# Building an antibody interface around a phenylalanine

A phenylalanine sits at the end of a strand in our target, a DUF4160 domain-containing protein from Pseudomonadota. Glutamates lie nearby, and just beyond it a short loop leads into a lysine-bearing helix. Our binder is an antibody Fv modelled over this site.

Target: MYPNDHRPAHVHVISNGHEAVFNLHCPKGTPELRENFGFSRKGLAKIAEVLAANLAALCEEWRRIHEDY

Starting Fv: VH: QVQLVQSGAEVKKPGASVKVSCKASGYTFTAKYINWVRQAPGQGLEWMGWIRLEYGTTNYAQKVQGRVTMTADTSTSTAYMDLRSLRSDDTAVYYCARLYIYGEDWYFDVWGQGTTVTVSS VL: DIVMTQTPLSLSVTPGQPASISCKSSQSSDDEDVSTSWYWYLQKPGQPPQLLIYKESNRYSGVPDRFSGSGSGTDFTLKISRVEAEDVGIYYCMQQYGTTFTFGQGTKVEIK

This is the structural model for those sequences.
Amino acid sequence: MYPNDHRPAHVHVISNGHEAVFNLHCPKGTPELRENFGFSRKGLAKIAEVLAANLAALCEEWRRIHEDY
Amino acid sequence: QVQLVQSGAEVKKPGASVKVSCKASGYTFTAKYINWVRQAPGQGLEWMGWIRLEYGTTNYAQKVQGRVTMTADTSTSTAYMDLRSLRSDDTAVYYCARLYIYGEDWYFDVWGQGTTVTVSS
Amino acid sequence: DIVMTQTPLSLSVTPGQPASISCKSSQSSDDEDVSTSWYWYLQKPGQPPQLLIYKESNRYSGVPDRFSGSGSGTDFTLKISRVEAEDVGIYYCMQQYGTTFTFGQGTKVEIK
């Protein structure tokens, strides 16, 4: 999460030169893929599962940084 | 109109270094990645690597690993490619290209005009 | 190292006739854990390359519908249904595999 990012709430996922952006849809939504560079379809599905499992914590961190969703 | 404008031609001796610049113009520097591709005289295209502009992270082709450094200055919307320990087979036209990302698609859509680097004794 | 092989290396085509360019990769796109994609570029004399086809079969904006891409696995094809004088140049396939890109050696297309 980046302090100067604007709504909607989102996260950048970076691994081994690959990058994806997911909209979180805080506070109770489902992570939605917005952009992908390089992650496979199976890799993205795993990322979405992990993001969903951690949604509350990610949304709270977004709110703490940006004071809104 | 989006453009990538590269620095002018260079003539170098073996063992020297060259630094090629690639400046984005026409709108804000929105490309996430700049790729470098070279083309030796009469030969095909060879990908050299990319730089992720905001983070400065890089990915280099194996053939140039250890000899290349890619950097960027976001305040001037300029990417740089520095190739060291030049050899005669580094003589080529060097292109920068924007990696455009739209949803789940990505491609090289905008290319610089090319910079000729000649390495000769 | 990925090797991309284009055939033929040169074509001489009568205006209005079809052309077909094949591209084969030494690296299969069947690995579920590795992203792969395929592209076609045209380089006209004295110009930088220009995008024709991205992600196997999608035409880039402004590319005429006489250009089409197809294929799967390691084998990909660019077809030009009716070659025009403006289509002269060198055609390159490119594979994205993981975090890297590899170009084929190019196919020169000329008008008879």

All structures and binding outcomes here come from computation, not measurement. Numbering runs sequentially along each chain. Binder residues carry VH or VL, while unprefixed residues, such as that phenylalanine, F37, are the target's. Each candidate is made from, and compared with, the best design so far: the baseline.

## The strands and their surroundings

Problem: VH K32, in CDR-H1, forms a salt bridge with E35, while VL G98, in CDR-L3, grazes H18. Is VH K32Y/VL G98Q predicted to strengthen, weaken or preserve binding?

Solution: Weaken, by this estimate. The candidate has no reliable modelled position. Losing the salt bridge may matter, though the two changes' effects cannot be separated.

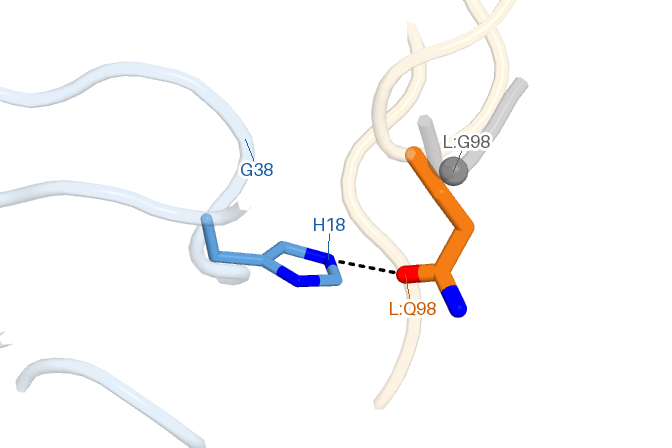
VL G98Q near target H18 and G38, with the old side chain gray, the new one orange and target residues blue. Each close-up shows one of several predicted models, with close polar atoms joined by dashes; the text goes by what most predictions agree on, which may be fewer bonds.

Problem: VH Y55, in CDR-H2, rests against I14. Might VH Y55R be expected to bind more poorly?

Solution: Yes, poorer binding is expected. Its placement is uncertain, but charged arginine plausibly suits nonpolar I14 less than an aromatic ring does.

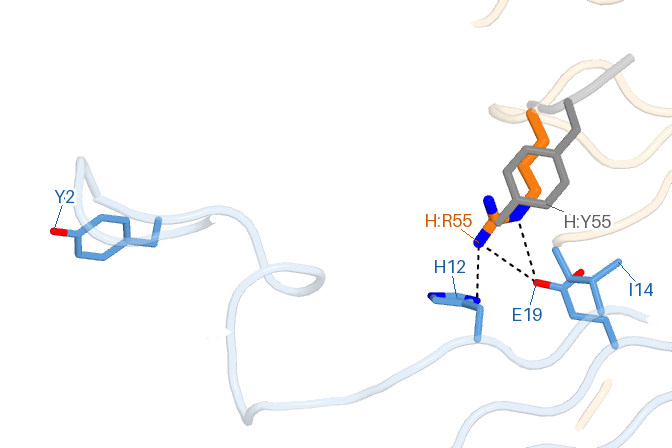
VH Y55R with target Y2, H12, I14 and E19.

Problem: VH L99, in CDR-H3, touches F37. VL E32, in CDR-L1, makes a backbone hydrogen bond to S40 and a salt bridge with K42. Would VH L99D/VL E32D hurt the predicted grip?

Solution: Yes, it should weaken binding. No dependable pose emerges. A carboxylate against F37's ring is a likely cost, although this pair does not isolate it.

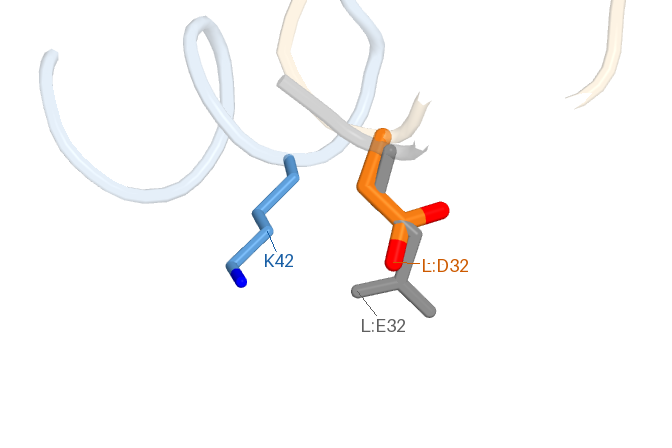
VL E32D beside target K42.

Problem: VH I101, in CDR-H3, lies against E35 and F37. Is VH I101N predicted to improve on the baseline?

Solution: No, it is roughly equal, so isoleucine stays. Asparagine hydrogen-bonds to E35, and VH W106 gains a bond to N36's backbone. These may offset the lost contacts with F37 and G17 and the lost backbone bond between VH G103 and N36.

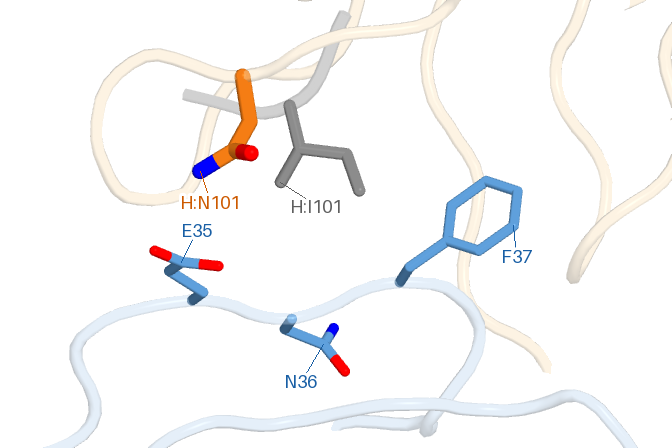
VH I101N with target E35, N36 and F37.

Problem: VH K32V replaces only the lysine paired with E35. Should it strengthen, weaken or preserve binding?

Solution: Weaken, by this estimate, with no trustworthy pose. Neither valine nor the earlier tyrosine offers a positive charge, suggesting that the salt bridge is useful.

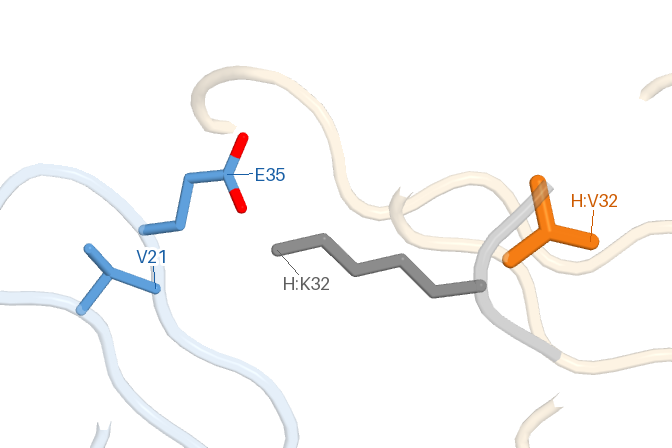
VH K32V laid onto the baseline's pose, near target V21 and E35.

Problem: VH I101K puts lysine where isoleucine meets E35 and F37. Might this candidate bind more poorly?

Solution: Yes, that is the prediction, and its geometry is unresolved. Since neutral asparagine is tolerated, lysine's length or charge seems a likelier problem than polarity alone.

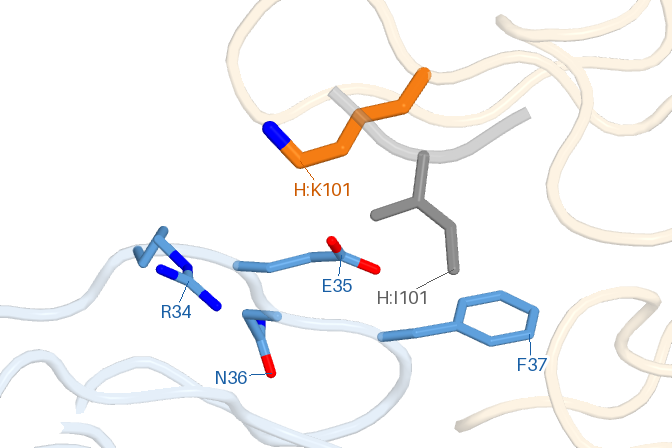
VH I101K with target R34, E35, N36 and F37.

## The strand edge, loop and helix

Problem: VH G103, in CDR-H3, bonds backbone to backbone with N36, while VL D33, in CDR-L1, only brushes S40. Would VH G103H/VL D33W loosen the modelled grip?

Solution: No, predicted binding improves, and this becomes the baseline. Histidine keeps the N36 bond and adds one to R34's backbone. Tryptophan covers F39 and helix residues G43, K46 and I47, while its backbone bonds with that of S40.

Nearby, VL E32 pairs with K46, VL V34 meets H18 and VL S35 bonds with G38's backbone, though VH W50 leaves F37 and VL T99 leaves G17. More buried surface and added hydrogen bonds probably explain the gain, which belongs to the pair.

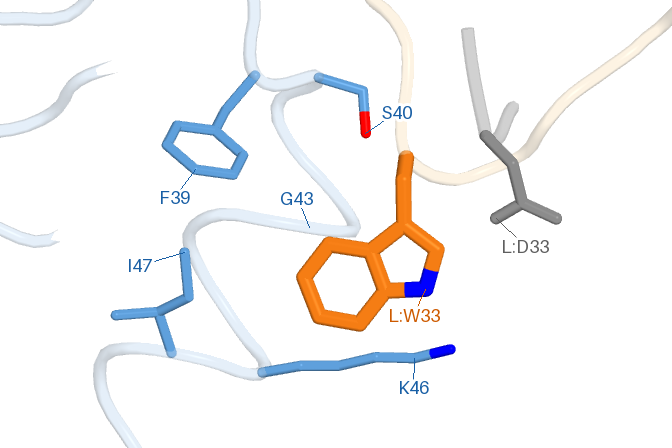
VL D33W with target F39, S40, G43, K46 and I47.

Problem: VL E32 now pairs with K46 and retains its backbone bond to S40. Is VL E32D alone a predicted improvement?

Solution: No, it is about level, and glutamate stays. Aspartate keeps the S40 bond and pairs with K42 instead, so either acid apparently finds a lysine.

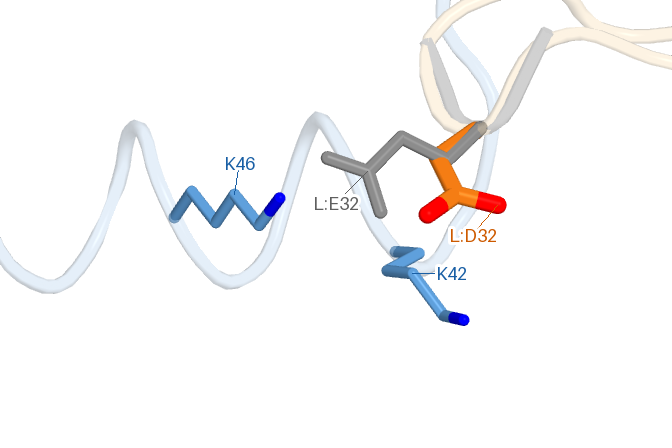
VL E32D with target K42 and K46.

Problem: VL S35, in CDR-L1, nestles against G38, their backbones hydrogen-bonded. Is VL S35N estimated to strengthen, weaken or preserve binding?

Solution: Weaken, by this estimate. Asparagine keeps the same contacts, so they do not explain the decline.

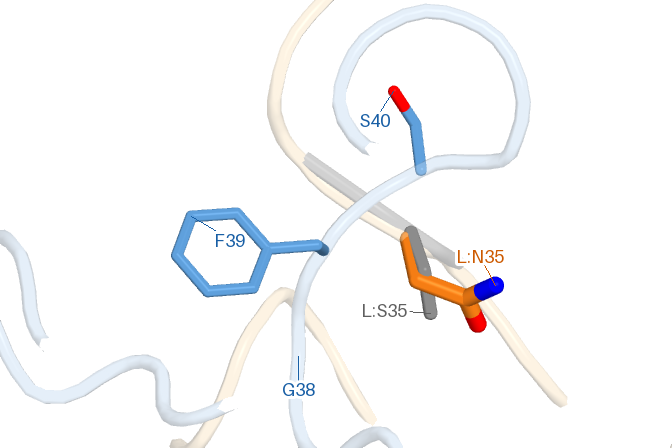
VL S35N beside target G38, F39 and S40.

Problem: VL S35D places an acid at that same G38 contact. Should we expect poorer binding?

Solution: Yes, far poorer binding is predicted. The G38 contacts survive and VH W50 shifts from G17 to F37, but VH K32 loses its bridge to E35 and VH Y33 its bond to E19. A charge against the loop may unsettle the wider interface.

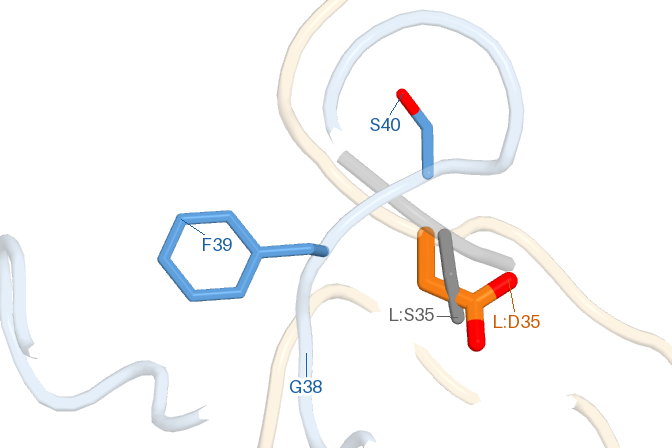
VL S35D beside target G38, F39 and S40.

## The tyrosines and the light-chain loops

Problem: VH Y33, in CDR-H1, touches F37, and both it and VH Y55 now hydrogen-bond to E19. Would VH Y33E/VH Y55F hurt the predicted grip?

Solution: Yes, binding should weaken greatly. The complex cannot be placed reliably. Both hydroxyls disappear and an acid arrives near E19, plausibly replacing hydrogen bonds with repulsion.

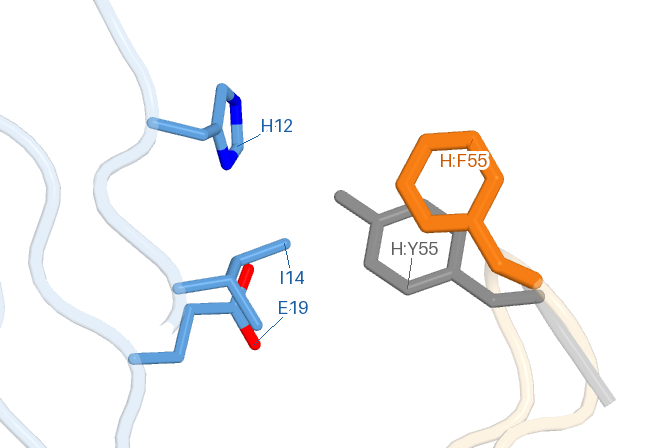
VH Y55F laid onto the baseline's pose, near target H12, I14 and E19.

Problem: VL S35Q lengthens the side chain resting on G38. Is it predicted to beat the baseline?

Solution: No, it is a large step backward. The backbone bond persists and VH W50 regains F37, but the snug fit against G38 disappears. Glutamine may be too long for this spot.

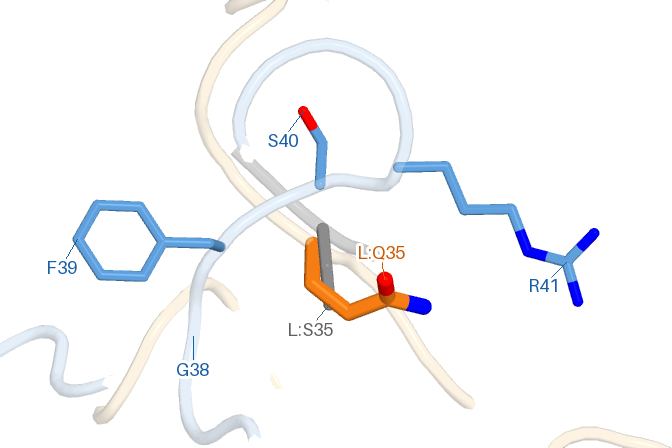
VL S35Q with target G38, F39, S40 and R41.

Problem: VH Y33F/VH Y55S replaces both tyrosines bonded to E19, retaining a ring at the position facing F37. Should it strengthen, weaken or preserve binding?

Solution: Weaken it sharply, by this estimate, with no credible pose. Both tyrosine double changes remove the hydroxyls, which suggests that bonding to E19 matters without showing which tyrosine matters more.

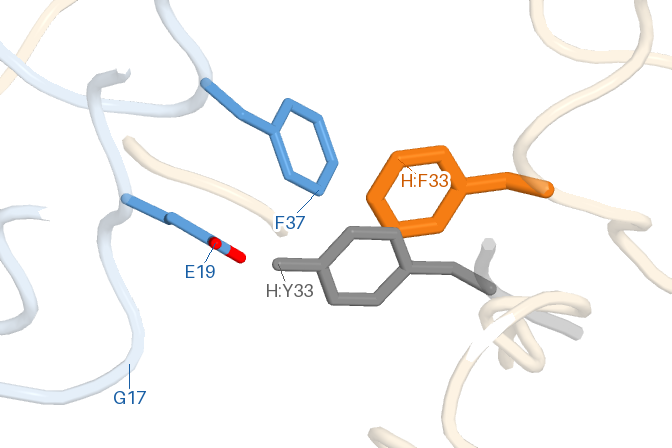
VH Y33F with target G17, E19 and F37.

Problem: VH H103 bonds to the backbones of R34 and N36, while VL E32 engages S40 and K46. Might VH H103G/VL E32P bind more poorly?

Solution: Yes, poorer binding is expected. The N36 and S40 bonds remain, but the R34 bond and K46 salt bridge go. Either loss could contribute.

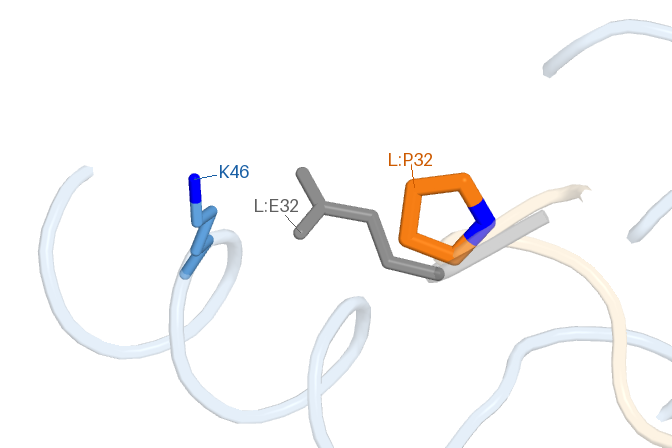
VL E32P beside target K46.

Problem: VL W33 covers F39, G43, K46 and I47, while VL F101, in CDR-L3, touches F37. Would VL W33Y/VL F101R hurt the modelled grip?

Solution: Yes, predicted binding falls steeply. Tyrosine meets K42 and G43 and keeps backbone bonding to S40, but misses F39, K46 and I47. VL E32 also loses its K46 bridge. Arginine still touches F37, so both reduced helix coverage and a charge beside that ring are suspects.

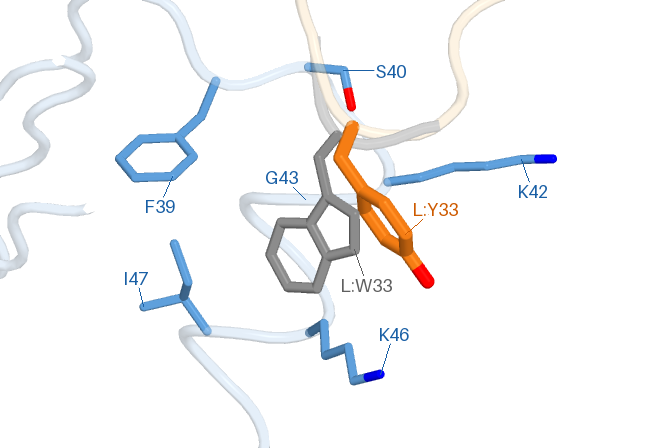
VL W33Y with target F39, S40, K42, G43, K46 and I47.

## From the strand's end to the lysines

Problem: VH W106, in CDR-H3, leans on N36 and F37. Is VH W106N predicted to improve on the baseline?

Solution: Yes, it is an improvement and becomes the new baseline. Asparagine hydrogen-bonds to N36's backbone, VH W50 regains F37, and VH H103 bonds backbone to backbone with R34. The smaller residue may let CDR-H3 settle along the strand, despite VH K32 now approaching the like-charged R34.

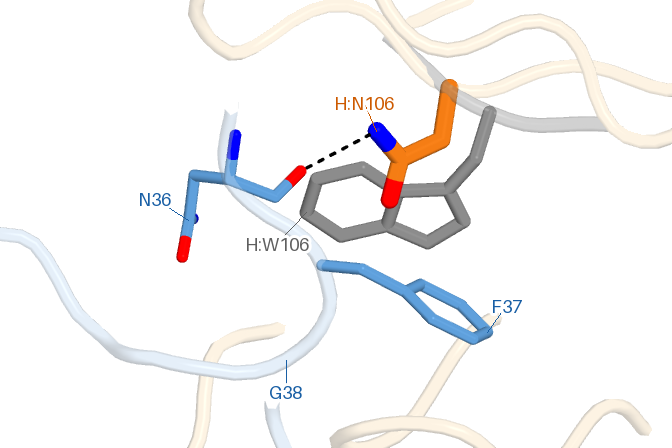
VH W106N with target N36, F37 and G38.

Problem: VL E32K reverses the charge paired with K46. Is it expected to strengthen, weaken or preserve binding?

Solution: Weaken, by this estimate. The S40 bond holds and VH E104 gains contact with L44, but the new lysine lies against K42, and VL W33 loses F39 and I47. Repulsion probably displaces the loop.

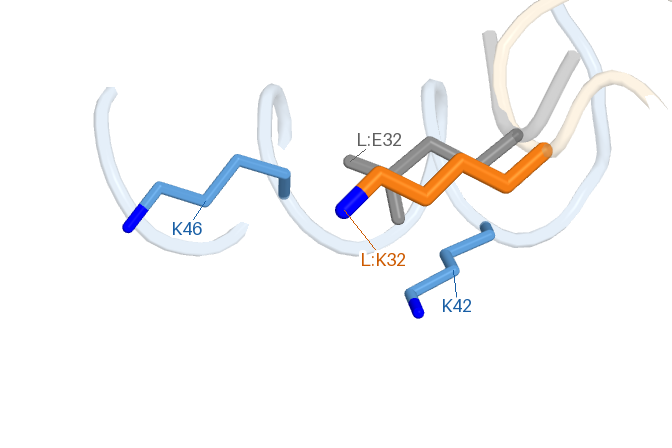
VL E32K with target K42 and K46.

Problem: VL S35 now bonds to G38's backbone through both its own backbone and its side chain. Might VL S35N bind more poorly on this baseline?

Solution: No, predicted binding is similar, and serine stays. Asparagine keeps the backbone bond and rests against G38 without the side-chain bond, while VH E104 reaches L44. This change fared worse earlier, so its cost seems to depend on its surroundings.

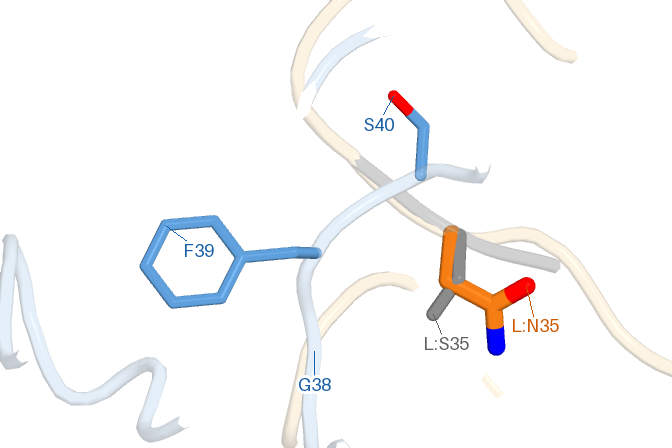
VL S35N near target G38, F39 and S40.

## The whole interface

The best design carries VH G103H/VH W106N/VL D33W. It is predicted to bind far better than the start, with moderate confidence in the modelled interface.

Final Fv: VH: QVQLVQSGAEVKKPGASVKVSCKASGYTFTAKYINWVRQAPGQGLEWMGWIRLEYGTTNYAQKVQGRVTMTADTSTSTAYMDLRSLRSDDTAVYYCARLYIYHEDNYFDVWGQGTTVTVSS VL: DIVMTQTPLSLSVTPGQPASISCKSSQSSDDEWVSTSWYWYLQKPGQPPQLLIYKESNRYSGVPDRFSGSGSGTDFTLKISRVEAEDVGIYYCMQQYGTTFTFGQGTKVEIK

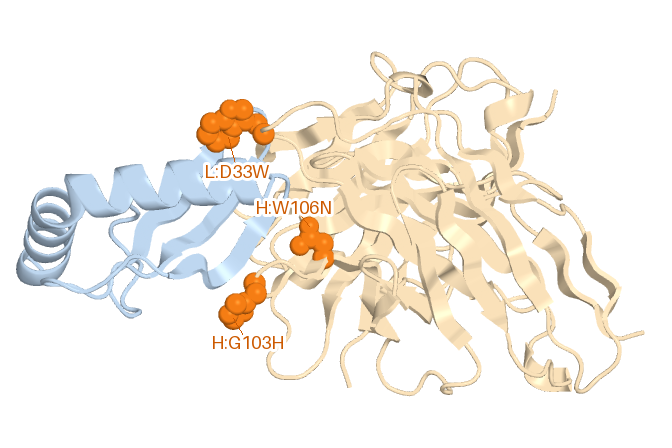
The final complex, with the target pale blue, the binder pale orange and side chains that differ from the start as orange spheres.

What does this target want? Around F37, the predictions favor aromatic and nonpolar neighbors: VH Y33, VH W50, VH L99, VH I101 and VL F101, with asparagine tolerated at VH 101. The glutamates call for polar partners, with VH Y33, VH R52 and VH Y55 serving E19, and positive VH K32 serving E35.

Along the strand edge, they favor hydrogen bonds to the target's backbone from VH H103 and a compact VH N106. At the loop and helix, they favor an acid at VL 32, a small, neutral serine at VL 35 and a broad tryptophan at VL 33, whose benefit appears jointly with VH H103.

They argue against adding charges beside F37, replacing the tyrosines around E19, pointing a lysine at the helix's lysines, or putting aspartate or glutamine against G38.